# Fitting a minibinder to a protostome kinase

Our target is a non-specific serine/threonine protein kinase from Protostomia, possibly just one domain of it. The site is a surface of helices and neighbouring loops, which we approach with a 63-residue, two-helix minibinder.

Target sequence: MNNYEKLSVVGRGAHGICYLCRRADGEKVIVKQIPVDGMSAQEKQATLGEVKLLQMLGHPNIIGYYENFIEDSALCIVMQYAQGGTLCDMLEQRSGCLMDEERILYYFTQIVLSLHHLHSKQILHRDLKTQNILLNRARTICKLSGLLEGVL

Starting binder: SDEEAKELRKELLEEIKRFFKEILKKVEKEGASEEELRKLRKTFKRAIRLFIKYFFPEEEEAS

Predicted starting complex, target first:
Amino acid sequence: MNNYEKLSVVGRGAHGICYLCRRADGEKVIVKQIPVDGMSAQEKQATLGEVKLLQMLGHPNIIGYYENFIEDSALCIVMQYAQGGTLCDMLEQRSGCLMDEERILYYFTQIVLSLHHLHSKQILHRDLKTQNILLNRARTICKLSGLLEGVL
Amino acid sequence: SDEEAKELRKELLEEIKRFFKEILKKVEKEGASEEELRKLRKTFKRAIRLFIKYFFPEEEEAS
């Protein structure tokens, strides 16, 4: 965490807390902290295995993984910040107004490409929902997230 | 194995169908008209056909 300044809490889940942070180069990133001091050796090994799976993924439509480290009895996972919010946010902001079919298919194609990539690696997400589809600032690129919650 | 691949494709398709149902319910709750919902359902059916055709070509209708 010496290279990361916490800016805000952006989420809390079953596996820990997500922080929006500023990296030393000025870039914003997400740091997920997963407590490990209450875990058995088996649980720690499973968690490290899931982190290794994140390192093996590399796809334009899946949230990028940058690094991990252990600090203060927590595993910290540093990942890409997508500035456009979620697909859930966008649908709410549109108040039921549909975008045209071409744009809908454009988003769907990206989501399918991300899922196909996971399946080529024998991974089924299992938690595909609009909150797990993140968007870049321009809302032209979809990025699948929620992979730690999506089971191996 | 061939059996494992078929099961994974089936589960992926079911996950996509569940995802589309969530979107339909959310858009309806946000105020979409019946015409907009009908159009969206048609778009999702087309999207599923394209998904099967281009990403799982060995899944071409066997029956």
């Amino acid at each position: 965490m010496n290279n990361y300044e916490k800016l805000s809490v952006v989420g809390r889940g079953a596996h820990g807390i997500c922080y929006l942070c500023r990296r030393a180069d000025g870039e914003k990133v997400i740091v997920k902290q997963i407590p490990v001091d209450g875990m058995s050796a088996q649980e720690k090994q499973a968690t490290l295995g899931e982190v290794k799976l994140l390192q093996m993924l590399g796809h334009p439509n899946i949230i990028g993984y940058y690094e991990n480290f252990i600090e203060d009895s927590a595993l910290c996972i540093v990942m890409q910040y997508a500035q456009g919010g979620t697909l859930c946010d966008m649908l709410e902001q549109r108040s039921g107004c549909l975008m045209d079919e071409e744009r809908i298919l454009y988003y769907f194609t990206q989501i399918v490409l991300s899922l196909h990539h996971l399946h080529s690696k024998q991974i089924l997400h299992r938690d595909l929902k609009t909150q797990n589809i993140l968007l870049n600032r321009a809302r032209t690129i979809c990025k699948l997230s929620g992979l730690l919650e999506g089971v191996l | 194995s061939d059996e494992e691949a078929k099961e994974l494709r089936k589960e992926l398709l079911e996950e996509i169908k569940r995802f589309f149902k969530e979107i339909l319910k959310k858009v309806e709750k946000e105020g979409a008209s019946e015409e907009e919902l009908r159009k969206l359902r048609k778009t999702f059916k087309r999207a599923i056909r394209l998904f099967i055709k281009y990403f799982f070509p060995e899944e071409e209708e066997a029956s």

The target's F108, I111, V112 and L115 form a hydrophobic helical face, with the loop from L124 to T130 alongside and the acidic E92 and E101 further out. Every structure and every change in binding here comes from computation, with nothing measured.

Each variant makes several swaps in the template, our best design so far. Swaps always refer to binder residues.

## E15M + V27I + L40G

With these swaps, predicted binding is improved. Binder E15 hydrogen-bonds to the target backbone from R126 to L128; methionine gives up those bonds but adds contact with target L115 and H125. I27 keeps valine's contact with target L98 and also reaches G96, while G40 all but lets go of L98.

Elsewhere, binder E36 gains a hydrogen bond to the backbone of target L98, binder F44 meets target I104, and binder E22 loses its bonds to target T130. Burying methionine instead of a charge may help, though we cannot separate the three swaps. This becomes the template.

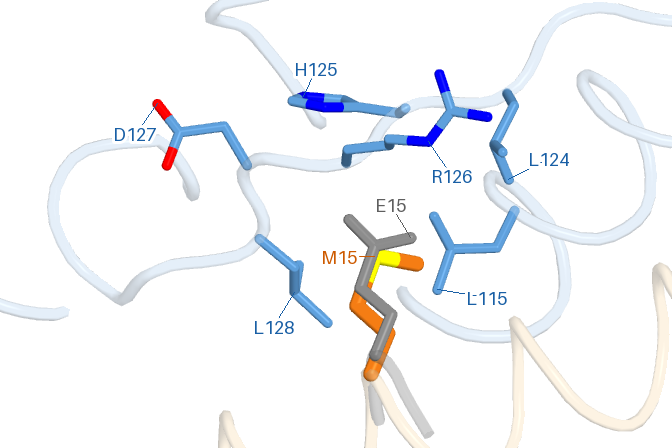
E15M beside target L115 and L124 to L128, with the old side chain gray, the new one orange and target residues blue. Each close-up shows one of several predicted models, with close polar atoms joined by dashes; the text follows the consensus of the predictions, so the two can differ.

## I16V + F19M + E36W

This variant is much less likely to bind, by the model, which finds no reliable placement for it. In the template, I16 rests on target F108, and F19 spans target I111, L128, K129, T130 and I133. Valine is shorter and methionine lacks the ring, so that central fit may loosen. Tryptophan also replaces the glutamate bonded to target L98.

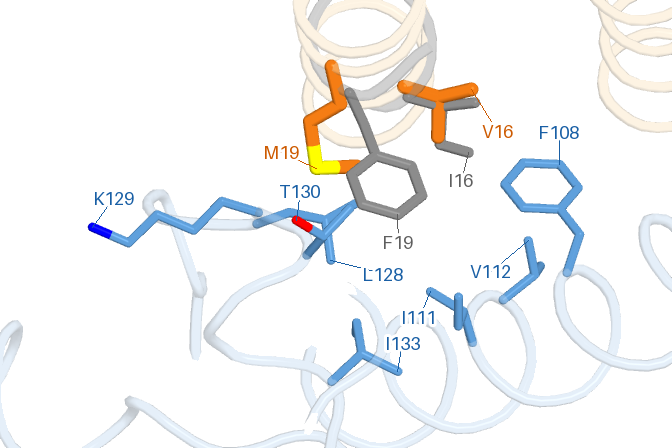
F19M and I16V, laid onto the earlier pose, near target F108, I111, L128 and T130.

## E11Q + M15Y + F51T

Here the modelled interface deteriorates sharply. Position 11 only grazes target L124, before and after. Y15 restores hydrogen bonds to the target loop's backbone but loses L115, and T51 keeps target F108 while losing V112. Plausibly, the new bonds cannot repay the lost hydrophobic cover.

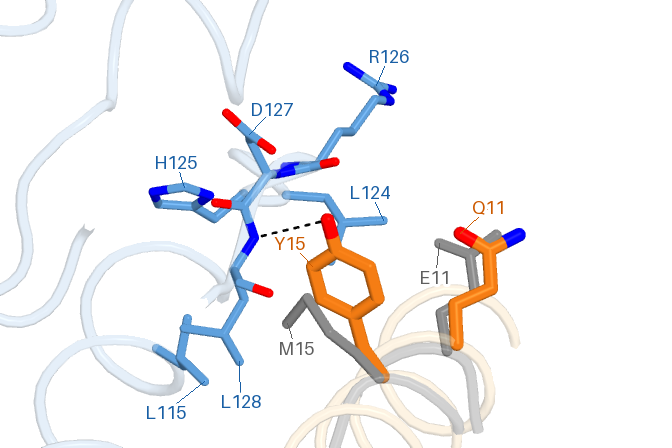
M15Y and E11Q beside target L115 and L124 to L128.

## L12V + I16Q + I23L

Predicted binding is greatly reduced, and the pose becomes uncertain. Template L12 lies against target L115 and H119, and I23 against target L91 and T130; both change shape. Glutamine at 16 puts a polar amide by target F108, which may be costly.

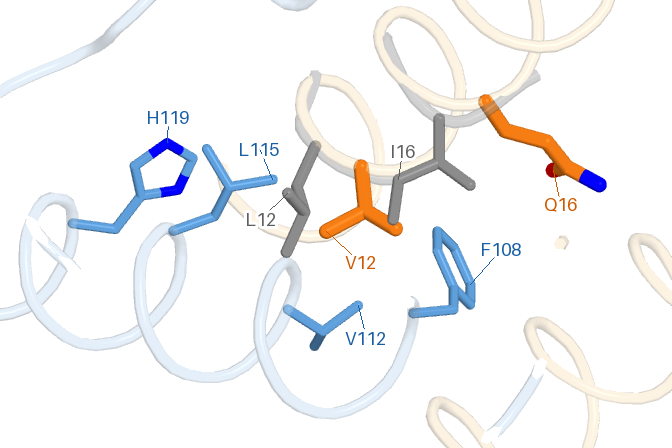
L12V and I16Q, laid onto the earlier pose, with target F108, V112, L115 and H119.

## L12K + E36P + R46L

The predicted effect is strongly negative, with no dependable complex to inspect. Lysine brings a charge toward target L115, proline may disturb the second helix where E36 holds the target's L98 backbone, and leucine cannot keep R46's salt bridge to target E101. Any of these could contribute.

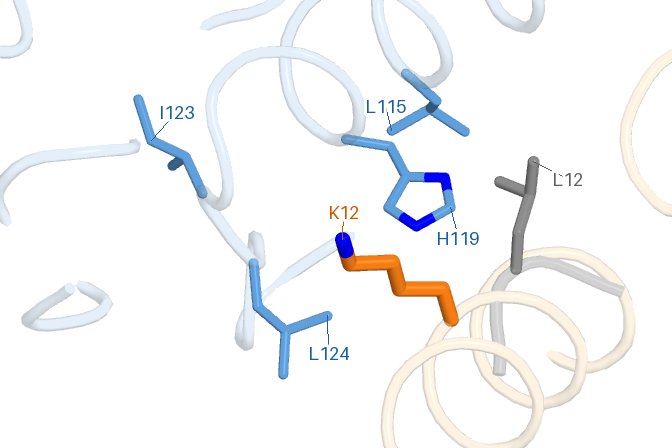
L12K near target L115, H119, I123 and L124.

## L8T + F20V + E36M

By the model, this design is less likely to bind. T8 sits closer against target H119 than leucine does. But V20 scarcely reaches target F108, and binder F51 loses that ring too. M36 touches target L98 without glutamate's backbone hydrogen bond. Uncovering F108 and dropping that bond are both reasonable suspects.

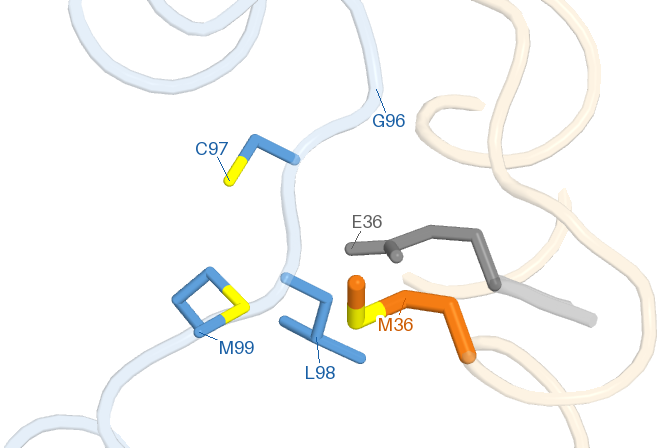
E36M alongside target G96, C97, L98 and M99.

## E30K + A32S + F55L

Predicted binding is sharply reduced, and the model cannot settle on a pose. Template E30 sits near the like charge of target E92, so lysine looks sensible on paper. However, serine replaces a loop alanine against target G96, and leucine removes a ring covering target V112, L113 and H116. Those changes may outweigh any electrostatic gain.

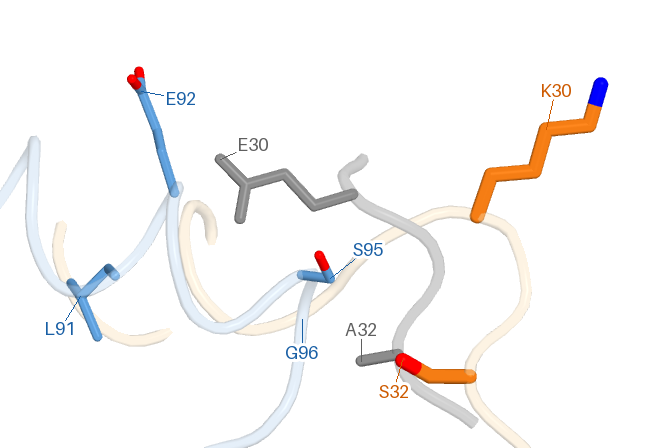
E30K and A32S, laid onto the earlier pose, by target L91, E92, S95 and G96.

## I16M + K26T + E30R

Predicted binding is essentially unchanged. M16 keeps target F108 and adds L128. T26 loses lysine's salt bridge to target E92 and most of its contact with C88 and L91, while R30 turns a repulsion with E92 into a salt bridge. The bridge has changed hands, so gains and losses may cancel. We keep the existing template.

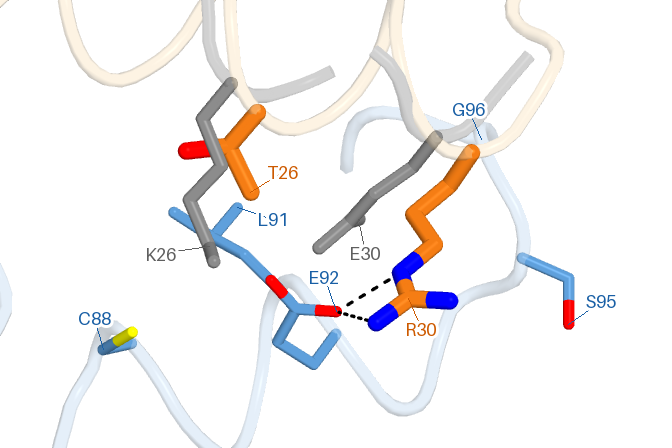
E30R and K26T with target C88, L91, E92 and S95.

## L8M + G40H + T43Q

This variant is far less likely to bind, by the model, and its position is unresolved. Template L8 only brushes target H119 and Q122. G40 lies near target L98, and T43 against target E101 and I104. Larger side chains there might crowd the second helix, although the start accommodates leucine at 40, so size alone is an incomplete explanation.

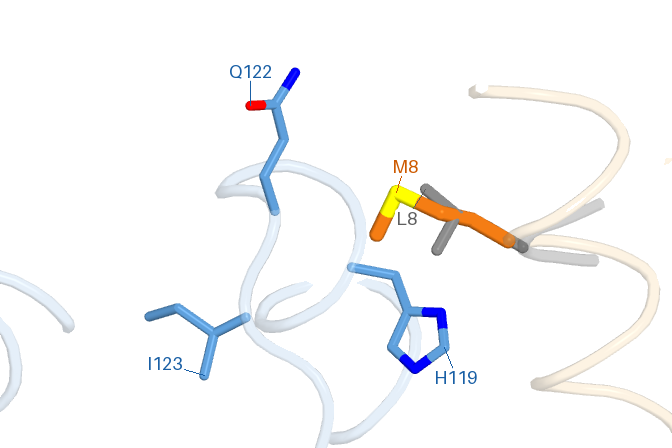
L8M near target H119, Q122 and I123.

## F19L + F20A + I27F

We see a large deterioration in the modelled interface. L19 retains target I111, L128 and I133 but no longer reaches K129 or T130. A20 still touches target F108, with much less surface to offer. F27 leaves target G96 and L98 for L91, and binder M15 loses target L115, H125 and R126. Together, the swaps seem to unseat the first helix.

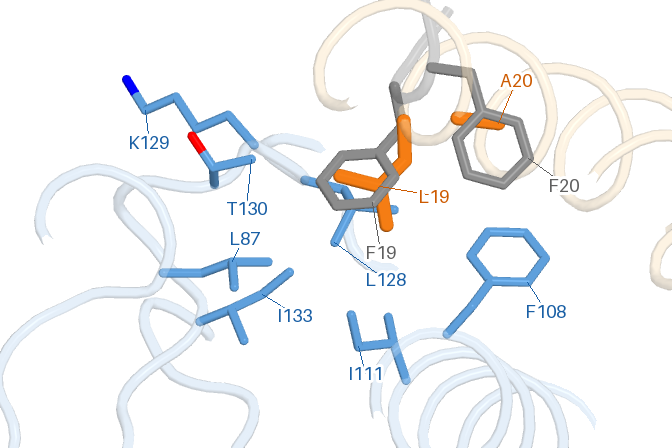
F19L and F20A among target F108, I111, L128, T130 and I133.

## K26L + E30R + F44L

The predicted effect is heavily negative. L26 touches target C88, L91 and T130 but cannot pair with E92, and this time R30 makes no salt bridge either. L44 loses target I104, and binder I27 comes away from target G96 and L98. Compared with the earlier R30 variant, this suggests that E92 benefits from a positive partner that actually reaches it.

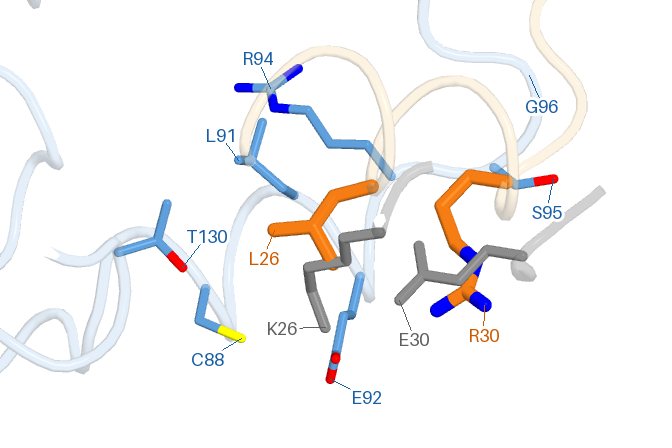
K26L and E30R around target C88, L91, E92 and G96.

## E11I + I27E + E36Q

Predicted binding is much reduced, leaving no trustworthy pose. Template E11 hardly meets the target, and glutamine at 36 could in principle still hydrogen-bond. The clearest mismatch is at 27, where a carboxylate replaces the hydrocarbon against target G96 and L98.

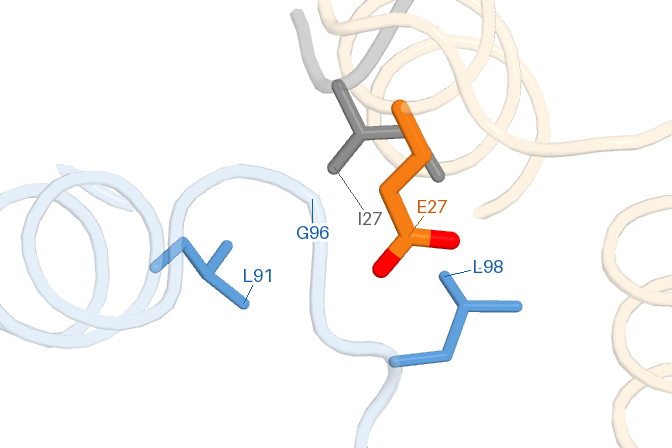
I27E facing target L91, G96 and L98.

## I16L + F19I + F20N

The model makes this design far less likely to bind and cannot place it with confidence. Template I16 and F20 share target F108, with F19 beside them against I111 and the loop. Removing both rings and introducing a polar asparagine probably weakens this hydrophobic centre.

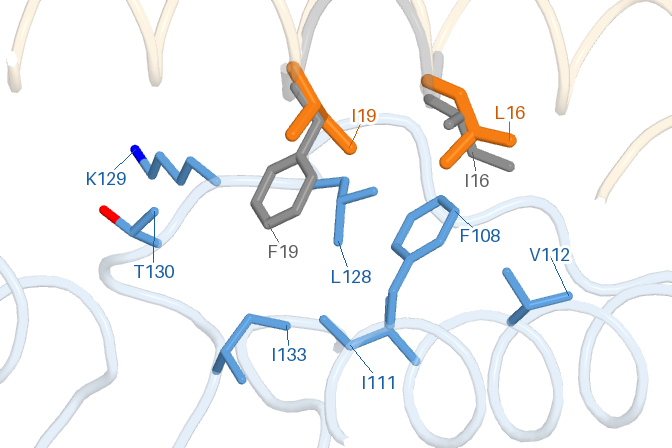
F19I and I16L, laid onto the earlier pose, near target F108, I111, L128 and I133.

## E11R + I16L + I27K

The predicted effect is severely negative, with no convincing docking. Position 11 is peripheral in the template, and leucine at 16 changes the branching next to target F108. Lysine puts a charge beside target L98, as glutamate did, hinting that neither sign suits position 27.

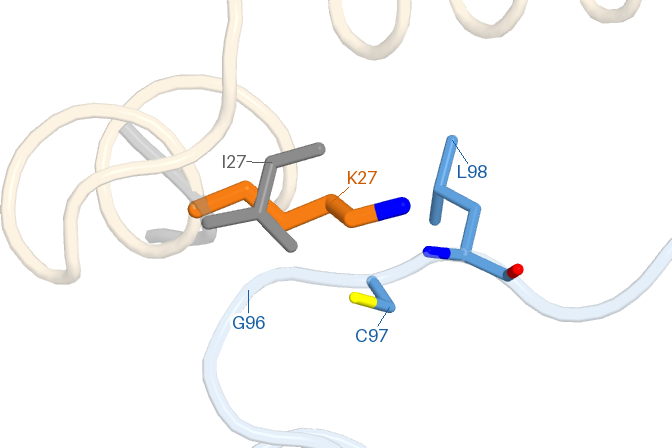
I27K, laid onto the earlier pose, beside target G96, C97 and L98.

## I23V + F44E + F51L

Predicted binding is drastically reduced, and no clear pose emerges. Valine offers less reach toward target L91 and T130. Glutamate replaces the ring on target I104, and leucine the ring on target F108 and V112. Both binder helices lose hydrophobic bulk, which may also loosen the binder's own fold.

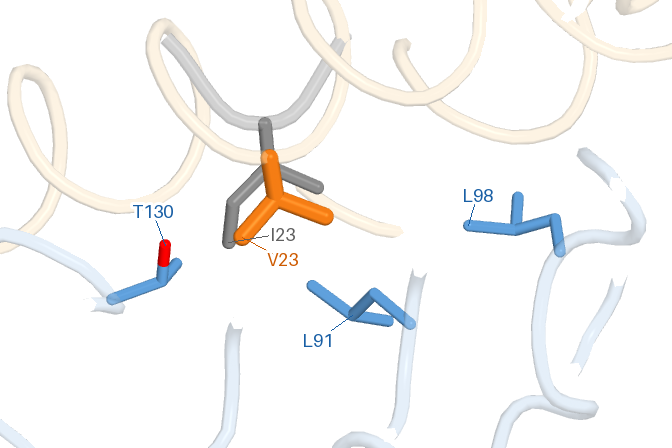
I23V with target L91, L98 and T130.

## L8I + F20A + R46F

The modelled interface deteriorates badly. I8 makes fuller contact with target H119 and Q122, but A20 leaves only a methyl group against target F108. F46 trades the salt bridge to target E101 for contact with L105. Binder M15 also loses target L115 and R126. Extra contact at the edges apparently cannot cover these losses.

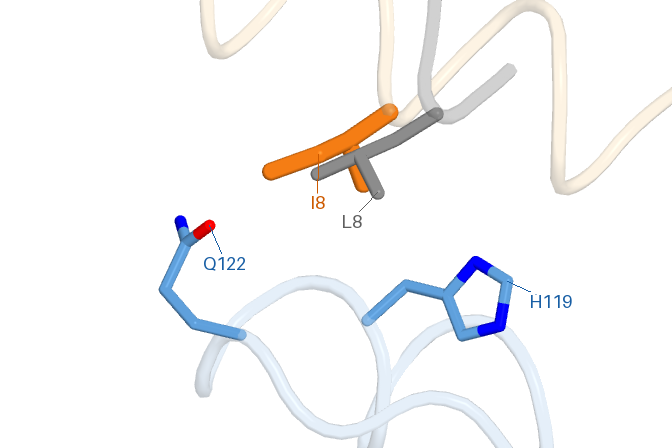
L8I next to target H119 and Q122.

## M15A + F19L + I27E

This variant is much less likely to bind, by the model, with its placement left in doubt. Alanine is too short to copy methionine's reach across target L115 and H125 to L128. Leucine removes the neighbouring ring, and glutamate again faces target L98. The first helix probably loses its grip in several places.

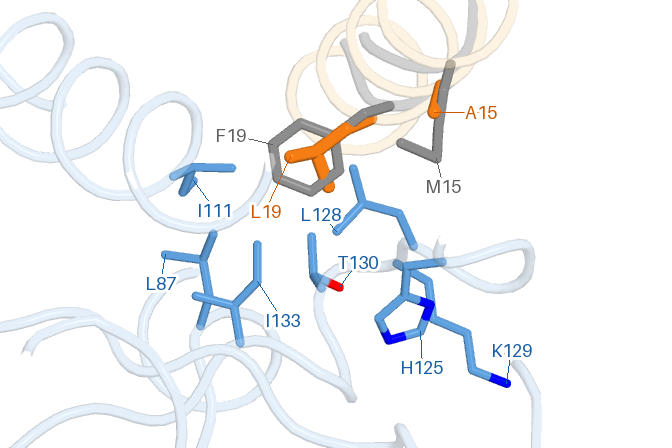
F19L and M15A near target I111, H125, L128 and T130.

## L8T + L12Q + F55M

The predicted effect is positive. T8 meets target L124, where leucine only skims H119 and Q122. Q12 gives up leucine's contact with target L115 but hydrogen-bonds to H119 and the backbone of H125. M55 keeps target V112 and H116, releases L113, and reaches L115 and H119. Binder E11 also gains a salt bridge to target R126.

The swaps may be complementary, with glutamine satisfying polar groups while flexible methionine takes over L115. Since L8T also appears in a weaker prediction, and none is tested alone, the credit goes to the set. This becomes the template.

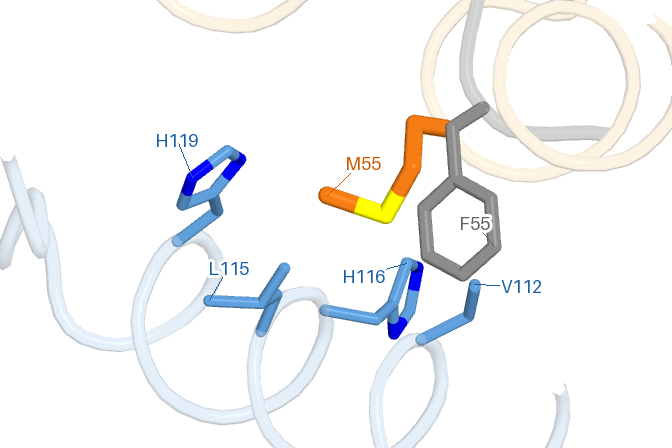
F55M, with the old binder laid onto the new pose, by target V112, L115, H116 and H119.

## M15R + R18D + F19H

Predicted binding is steeply reduced, and the model offers no firm pose. Template M15 runs along target H125 to L128, where arginine would bring like charge near R126. Template R18 makes only slight contact with R126. Histidine makes the ring at 19 smaller and more polar, probably a poor match for target I111 and L128.

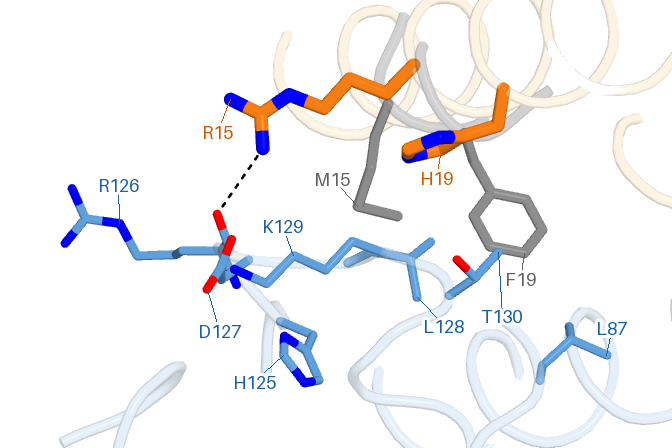
F19H and M15R beside target H125 to T130.

## What this target wants

The best design carries E15M + V27I + L40G together with L8T + L12Q + F55M. It is far more likely to bind than the start, by the model, and its interface is predicted with confidence.

Final binder: SDEEAKETRKEQLEMIKRFFKEILKKIEKEGASEEELRKGRKTFKRAIRLFIKYMFPEEEEAS

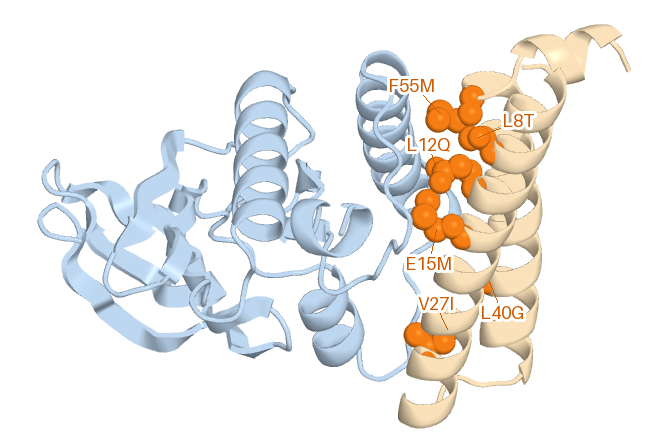
The final complex, with the target pale blue, the binder pale orange and side chains that differ from the start as orange spheres.

Because swaps come in groups, the lessons for single positions remain inferences. The predictions favor a substantial hydrophobic centre: binder F19 against target I111 and L128 to T130, with I16, F20 and F51 around target F108. Methionine suits 15 along the target loop, and seems tolerated at 16. Binder I23, I27 and F44 extend the nonpolar contact to target L91, L98 and I104.

Around that centre, the predictions favor well-placed polar partners: binder Q12 at target H119 and H125, accompanied by T8 and with M55 covering L115; E11 at target R126; and E36 at the target's L98 backbone. Target E92 seems to want a positive side chain from 26 or 30, and target E101 the arginine at 46.

They argue against shrinking the rings at 19, 20, 44 and 51, putting either charge at 27, or giving up those salt bridges for a little more hydrophobic contact.